Scientist: The target is a bacterial BrnT family toxin: MLLFEWDPNKAKENLEIHGVSFDEASSAFRDTLSLAIYDPLHSEEEDRFVLIGNSHKDRLLVVVHTERGDNVRLISARKASKKERKQYEENAKRSGHA

The starting binder is a nanobody, numbered sequentially along its chain: QLQLVESGGGLVQAGGSLRLSCTASGRWDKMGWFRQGPGKEREFVALIKRIGGITYYADSVKGRFTISRDNAKNTLYLQMNSLKSEDTAVYYCAARPIYYDFALPEYYWGKGTRVTVSS

The two are predicted to dock like this:
């Protein structure tokens, strides 16, 4: 079971800037078709990841996070671009299971 | 480069059980099992995501097969119960590595391990 944590000030800022609450962002982690990569910009002192996945509001999100034990710390979240949506859809087709 | 080593295949009677293992040499985003039966195309069996441990199964194996993992050993398991003759196939472990770009689609494949279910 995933547990989520975040800085409340960062969550408020993210909602104002991107229109995405961290509660919604956490729901994208339940997407069975979600994908994860290393965040190429922030990997030196802690592994930082980027997840692309559909939220419970049916929006495709890009969520920057770190992992600490069984906890996921949310850092930022935004809607996916057209290019990122295309990549998400292409990867879903390649598995041959969905 | 990610490498996958499967084991656990063999001959088993219908109704029996078998557990397959797959050890990965690197970090992965998703891992799973595919199979290819005699004269058939390779088909999806089961998949597990690294984050959240979310599992997904082909309809033909739901309720009989269980995918699981041991993160300390970087090892994936497929517990196969209530085996049928139709489950006879070469079973392949597959993994998508964690890349730095969503555009890199490639899964890596093991050599396969043979499962034969006799009646």
């Amino acid at each position: 079971m995933l547990l989520f944590e975040w800085d409340p000030n960062k969550a408020k800022e993210n909602l104002e800037i991107h229109g995405v609450s961290f509660d919604e962002a956490s729901s994208a982690f339940r997407d069975t078709l979600s994908l994860a990569i290393y965040d190429p910009l922030h990997s030196e002192e802690e592994d930082r990841f980027v997840l692309i996945g559909n939220s419970h509001k049916d929006r495709l999100l890009v969520v920057v996070h770190t992992e600490r034990g069984d906890n996921v710390r949310l850092i930022s979240a935004r809607k996916a671009s057209k290019k990122e949506r295309k990549q998400y859809e292409e990867n879903a087709k390649r598995s041959g299971h969905a | 480069q990610l490498q996958l080593v499967e084991s656990g295949g063999g001959l088993v009677q219908a109704g029996g059980s078998l557990r397959l293992s797959c050890t990965a040499s690197g970090r992965w985003d998703k891992m799973g099992w595919f199979r290819q039966g005699p004269g058939k195309e390779r088909e999806f069996v089961a998949l597990i995501k690294r984050i959240g441990g979310i599992t997904y199964y082909a309809d033909s194996v739901k309720g009989r097969f269980t995918i699981s993992r041991d993160n300390a050993k970087n090892t994936l398991y497929l517990q196969m119960n209530s085996l049928k003759s139709e489950d006879t196939a070469v079973y392949y472990c597959a993994a998508r590595p964690i890349y730095y770009d969503f555009a890199l689609p490639e899964y890596y494949w093991g050599k396969g391990t043979r499962v034969t279910v006799s009646s």

Colleague: The structures and effects on binding are all a model's predictions, presumably sensible estimates but not measurements.

Scientist: The first step makes two changes in the binder, Tyr99Leu and Phe102Trp. What happens?

Colleague: Tyr99 pairs its backbone with that of target Tyr38. Phe102 nestles among target Leu35, Ala36, Ile37, Val50, Ile52 and Gln87, and its backbone hydrogen-bonds to Asn91. Predicted binding is greatly reduced, and the variant has no reliable placement on the target. Tryptophan may be too bulky for that mostly hydrophobic patch, though either change could be responsible.

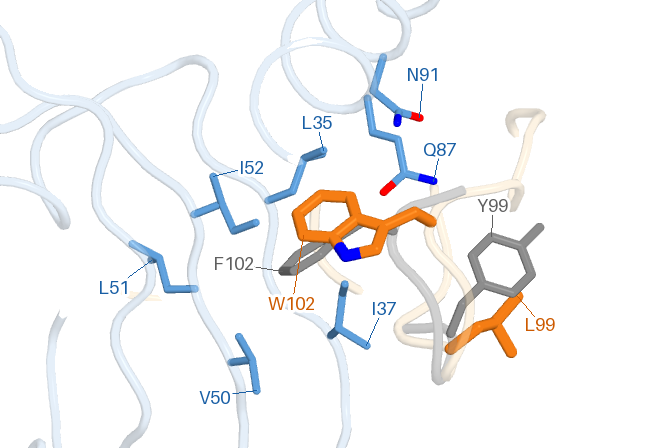
Phe102Trp and Tyr99Leu, with old side chains in gray, new ones in orange, and target residues including Leu35, Ile37 and Val50 in blue. These views use one predicted model apiece and draw its polar contacts as dashes; the text goes by what most predictions agree on, which may be fewer bonds.

Scientist: What about Leu104His, again from the starting design?

Colleague: Leu104 only grazes target Asn91. The change is predicted to stabilize the complex greatly, so this becomes the incumbent, the design that further changes build on. Histidine is more polar but makes the same faint contact, so the contacts do not explain the gain.

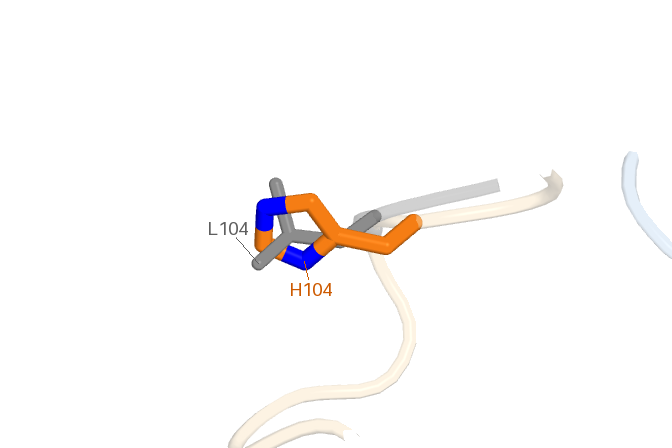
Leu104His, with no target residue near enough to be drawn.

Scientist: With His104 in place, how does Phe102His fare?

Colleague: Phe102 still lies against target Leu35, Ile37, Val50, Ile52 and Gln87. This variant scores far below the incumbent, and its position on the target is uncertain. A smaller, polar ring probably suits those aliphatic side chains poorly, since burying its nitrogens costs hydrogen bonds to water.

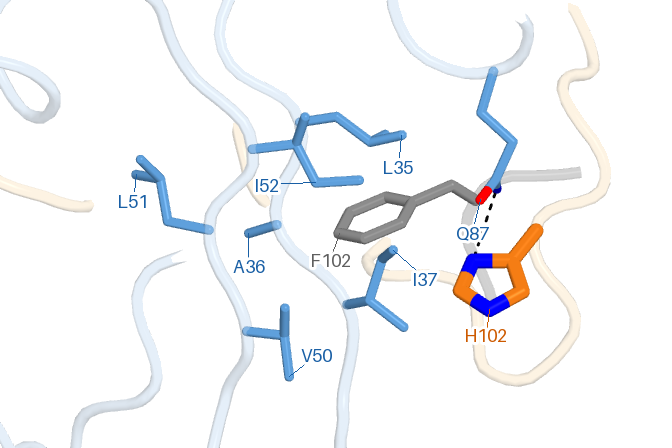
Phe102His among target residues including Leu35, Ile37, Val50 and Ile52.

Scientist: And Phe102Tyr?

Colleague: That adds a hydroxyl to the ring sitting in the same hydrophobic patch. It is predicted to be severely damaging, and no dependable binding mode emerges. Taken with histidine, this suggests the patch wants a wholly nonpolar ring, perhaps with little room to spare.

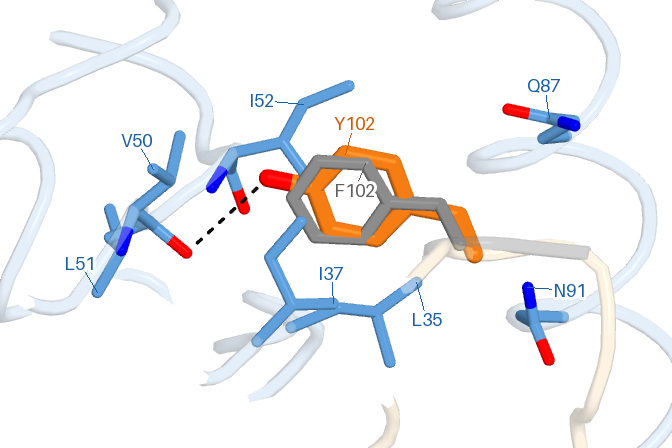
Phe102Tyr with target residues including Leu35, Val50, Ile52 and Gln87.

Scientist: Next, Ile51Ser comes with Tyr100Leu. Where do those sit?

Colleague: Ile51 rests against target Leu2, Phe29, Glu67 and Val72, and Tyr100 against target Tyr38. The pair is predicted to destabilize the complex badly, leaving the new contacts unclear. Serine gives up hydrophobic bulk and leucine gives up an aromatic face, and either loss could matter.

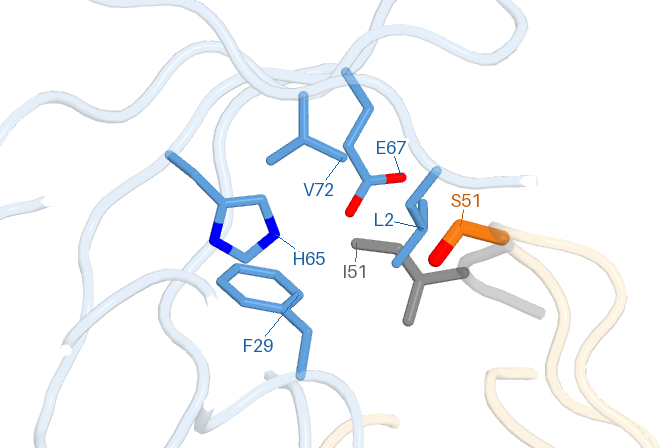
Ile51Ser, laid onto the incumbent's pose, with target Leu2, Phe29, His65, Glu67 and Val72.

Scientist: What does Arg50Met do?

Colleague: Binder Arg50 leans on target Phe49 and forms a salt bridge with Glu67. With methionine, predicted binding is sharply reduced. The new side chain only brushes Glu67, and neighboring binder Ile51 shifts from target Phe29 and Val72 to Phe49. Methionine is long and flexible but uncharged, so the missing salt bridge is a likely cause.

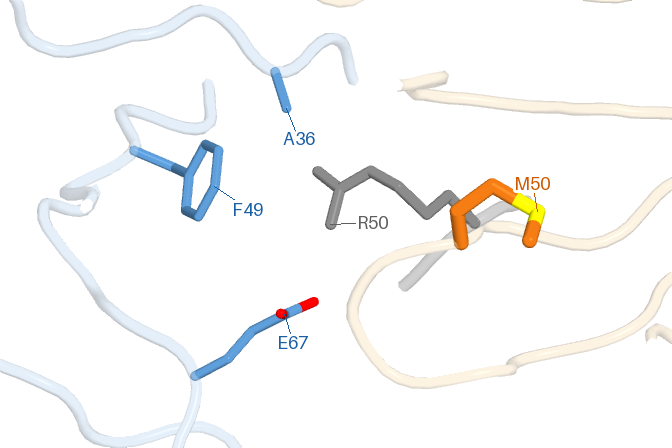
Arg50Met beside target Ala36, Phe49 and Glu67.

Scientist: Suppose Asp101Ser and Pro105Val are made together.

Colleague: Asp101 has only a glancing contact with target Ile37, while Pro105 sits against target Arg94. Predicted binding is improved, and both changes join His104 in the new incumbent. Ser101 remains at the edge of Ile37, but Val105 reaches Glu90, Asn91 and Arg94 along a target helix, and binder Phe102 regains contact with target Ala36. Broader packing on the helix may help, although the two changes cannot be credited separately.

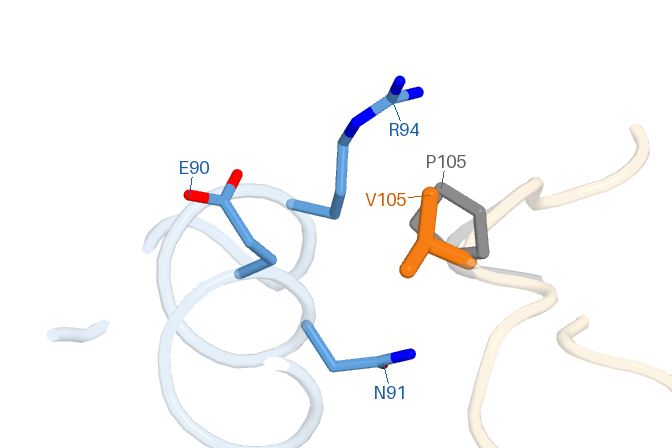
Pro105Val beside target Glu90, Asn91 and Arg94.

Scientist: From there, how about Asp29Ala with Arg50Ile?

Colleague: Binder Asp29 touches target Ala36 and hydrogen-bonds to its backbone, while Arg50 holds target Phe49 and Glu67. The combination scores far below the incumbent and cannot be placed with confidence. Neither new side chain can make the old polar interactions, which plausibly accounts for the drop.

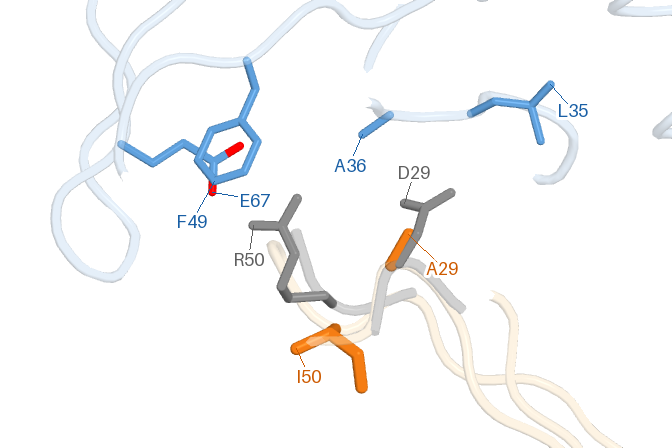
Asp29Ala and Arg50Ile, laid onto the incumbent's pose, with target Leu35, Ala36, Phe49 and Glu67.

Scientist: And Lys30Ala with Arg50Trp?

Colleague: Binder Lys30 donates hydrogen bonds to the backbone of target Leu33 and Ser34, and Arg50 has its salt bridge to Glu67. This step is predicted to be highly damaging. Ala30 makes no lasting contact, and Trp50 lies on Glu67 without matching its charge. Binder Arg27 pairs with Glu67 instead, while the backbone bonds of binder Lys49 rearrange. The altered polar network appears to be a poor substitute.

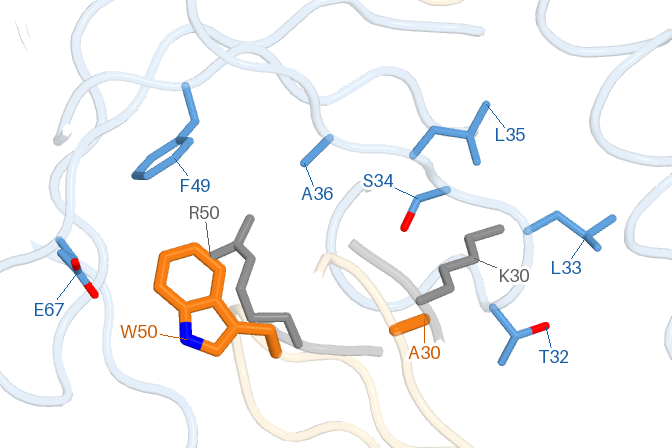
Arg50Trp and Lys30Ala with target residues including Leu33, Ser34, Phe49 and Glu67.

Scientist: What comes of Ser101Met plus Ala103Lys?

Colleague: Ser101 just skims target Ile37, as Ala103 does target Gln87. Predicted binding is heavily reduced, with no trustworthy arrangement of the complex. These small residues flank binder Phe102, so longer ones might disturb how it seats, but the old contacts alone offer little explanation.

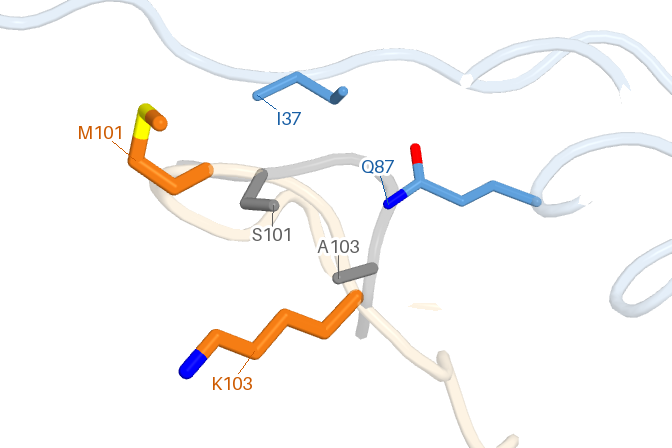
Ser101Met and Ala103Lys with target Ile37 and Gln87.

Scientist: The next step combines Lys49Phe and Ile51Thr.

Colleague: Binder Lys49 hydrogen-bonds to target Ser34 and to the backbone of Phe29 and Asp31, and lies along Thr32. Ile51 contacts target Leu2, Phe29 and Glu67. Together the changes are predicted to destabilize the complex strongly, and the new interface is unresolved. A phenyl ring cannot donate lysine's hydrogen bonds, and threonine is less hydrophobic than isoleucine, so both may contribute.

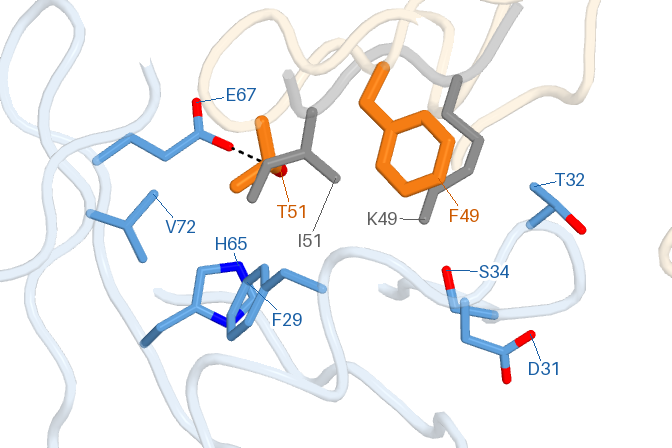
Lys49Phe and Ile51Thr with target residues including Phe29, Asp31, Ser34 and Glu67.

Scientist: How does Ile54Glu do on its own?

Colleague: Ile54 lightly touches target Phe29, Arg30 and Thr32. The variant scores far below the incumbent. Glu54 still grazes Phe29 and Arg30, while binder Arg27 trades its bond to the backbone of target Glu46 for a salt bridge with Asp47. Those shifts hardly explain so large a loss, though a negative charge may be unwelcome in the neighborhood of target Asp31.

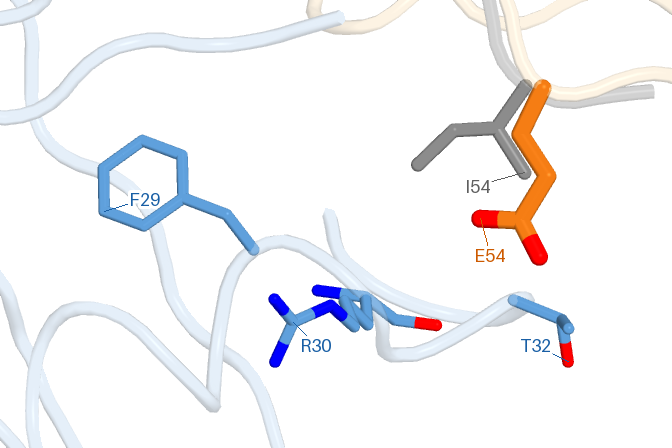
Ile54Glu near target Phe29, Arg30 and Thr32.

Scientist: What is the prediction for Ser101Lys?

Colleague: Ser101 has only its marginal contact with target Ile37. Lysine there is predicted to be very damaging, and the binder finds no convincing position. Its length or its charge could be the problem.

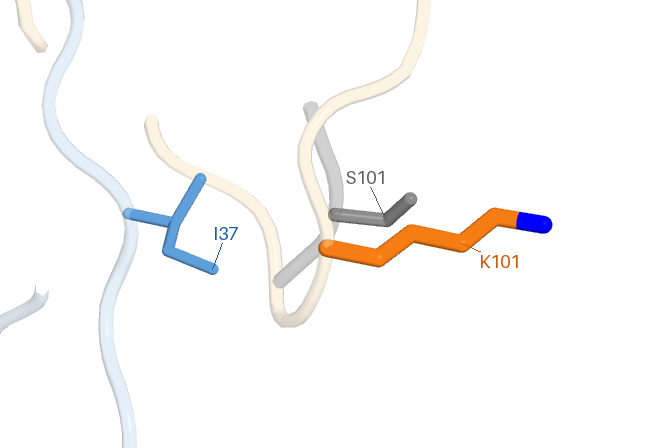
Ser101Lys beside target Ile37.

Scientist: And Ser101Asn?

Colleague: This replaces the same serine at the edge of target Ile37, and predicted binding is again greatly reduced. Asn101 keeps the faint contact, but binder Arg50 comes off target Phe49, and Phe102 off target Ala36. Since asparagine is neutral, size or loop shape seems a better common explanation than charge. The similarly sized aspartate was present in earlier incumbents, so I read this as a preference for something small.

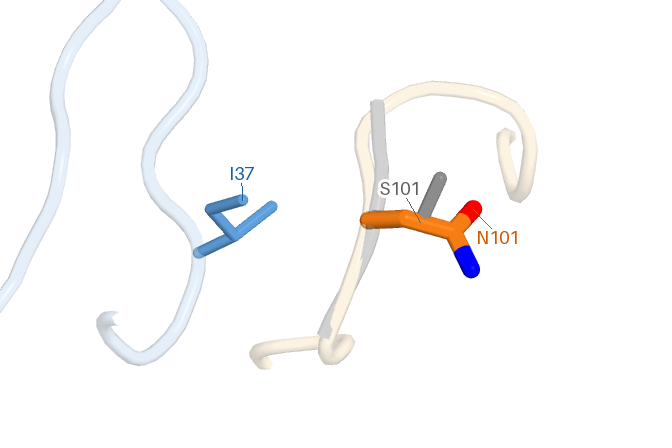
Ser101Asn beside target Ile37.

Scientist: What happens with Arg96Gln and Tyr100Asp?

Colleague: Binder Arg96 lies on target Leu35 and hydrogen-bonds to the backbone of Ala36, while Tyr100 covers target Tyr38 and Ser43. The pair scores far below the incumbent. Gln96 bonds to target Asn91 instead, Asp100 scarcely reaches target Ile37 and Tyr38, and binder Asp29 loses its own bond to Ala36. An altered hold on that strand and the lost aromatic packing are both plausible causes.

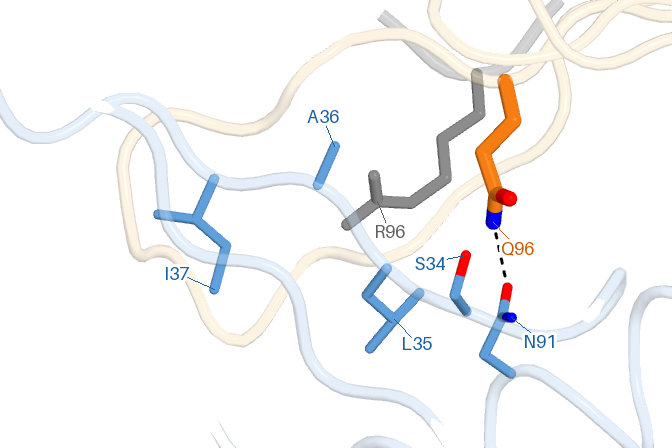
Arg96Gln with target Ser34, Leu35, Ala36, Ile37 and Asn91.

Scientist: How about Tyr99Gly together with Val105Ala?

Colleague: Tyr99 bonds backbone to backbone with target Tyr38, and Val105 rests on target Glu90, Asn91 and Arg94. Predicted binding is reduced, clearly but less steeply than in the previous step. Gly99 preserves the backbone bond, which needs no side chain. Ala105 touches target Leu35 and bonds through its backbone to Asn91, while binder Glu106 takes up contact with Arg94. The cost may come from thinner helix packing or from glycine loosening the loop.

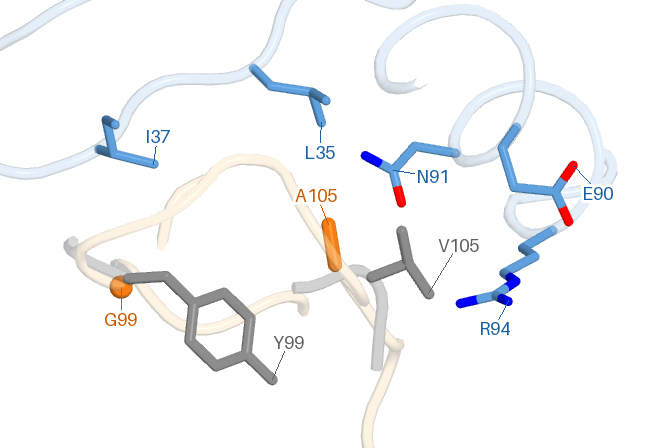
Val105Ala and Tyr99Gly with target Leu35, Ile37, Glu90, Asn91 and Arg94.

Scientist: What does Tyr100Gly do alone?

Colleague: It removes the ring lying against target Tyr38 and Ser43, and is predicted to destabilize the complex greatly. Gly100 merely brushes target Ile37, and binder Phe102 loses contact with target Ala36. The aromatic packing probably matters in itself, which also fits the paired steps that put leucine or aspartate here.

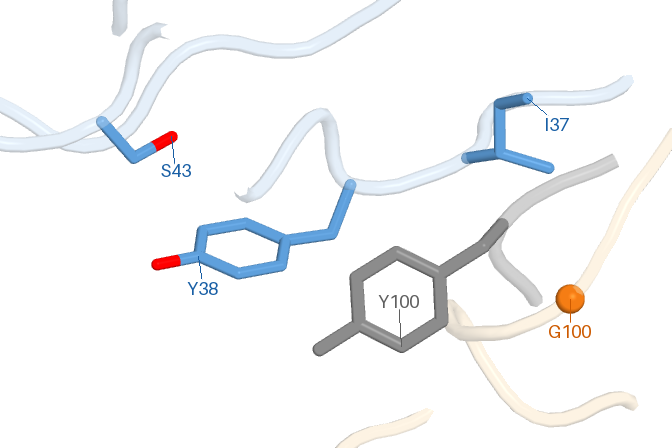
Tyr100Gly with target Ile37, Tyr38 and Ser43.

Scientist: And Arg27Trp?

Colleague: Binder Arg27 forms a salt bridge with target Glu46 and hydrogen-bonds to its backbone. The change is predicted to be severely damaging, and the resulting contacts cannot be assigned reliably. Across these designs Arg27 pairs with target Glu46, Asp47 or Glu67, so this acidic region likely favors a flexible, positive side chain over a bulky neutral one.

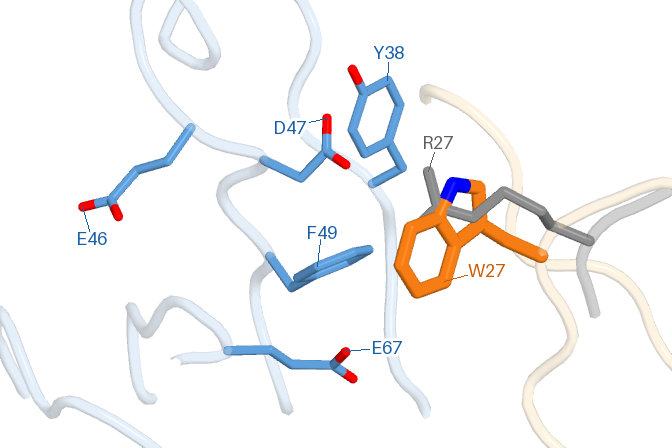
Arg27Trp with target Tyr38, Glu46, Asp47, Phe49 and Glu67.

Scientist: Which design comes out best overall?

Colleague: The one carrying Asp101Ser, Leu104His and Pro105Val, which scores far above the start and has a confidently predicted interface: QLQLVESGGGLVQAGGSLRLSCTASGRWDKMGWFRQGPGKEREFVALIKRIGGITYYADSVKGRFTISRDNAKNTLYLQMNSLKSEDTAVYYCAARPIYYSFAHVEYYWGKGTRVTVSS

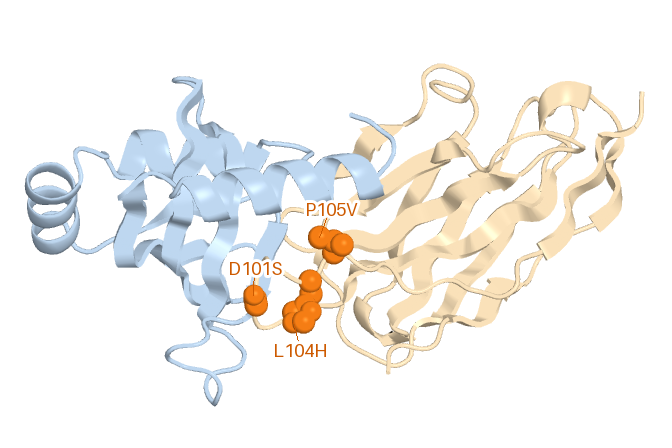
The whole final complex, with the target pale blue, the binder pale orange, and side chains that differ from the start as orange spheres.

Scientist: So what does this target want from a binder?

Colleague: The predictions favor nonpolar packing on the target's strands, surrounded by polar anchors. Binder position 102 prefers phenylalanine against target Leu35, Ile37, Val50 and Ile52, and position 100 prefers tyrosine against Tyr38. Binder Ile98 and Ile51 add hydrophobic contact, and the backbone at 99 pairs with target Tyr38.

Around that core, arginines at binder positions 27 and 50 are favored for meeting target Glu46 and Glu67. Binder Asp29, Lys30, Lys49 and Arg96 hydrogen-bond to the target backbone between Phe29 and Ala36 and look worth keeping, though each is changed only as part of a pair. Histidine is favored at binder position 104 for reasons the contacts leave open, as is a small serine at 101 together with valine at 105 on the target helix.

In the binder, the predictions argue against polar rings at 102, removing the ring at 100, larger residues at 101, glutamate at 54, and neutral replacements for Arg27 or Arg50. Even positions with hardly any target contact, such as 54, 101 and 104, can move predicted binding a long way.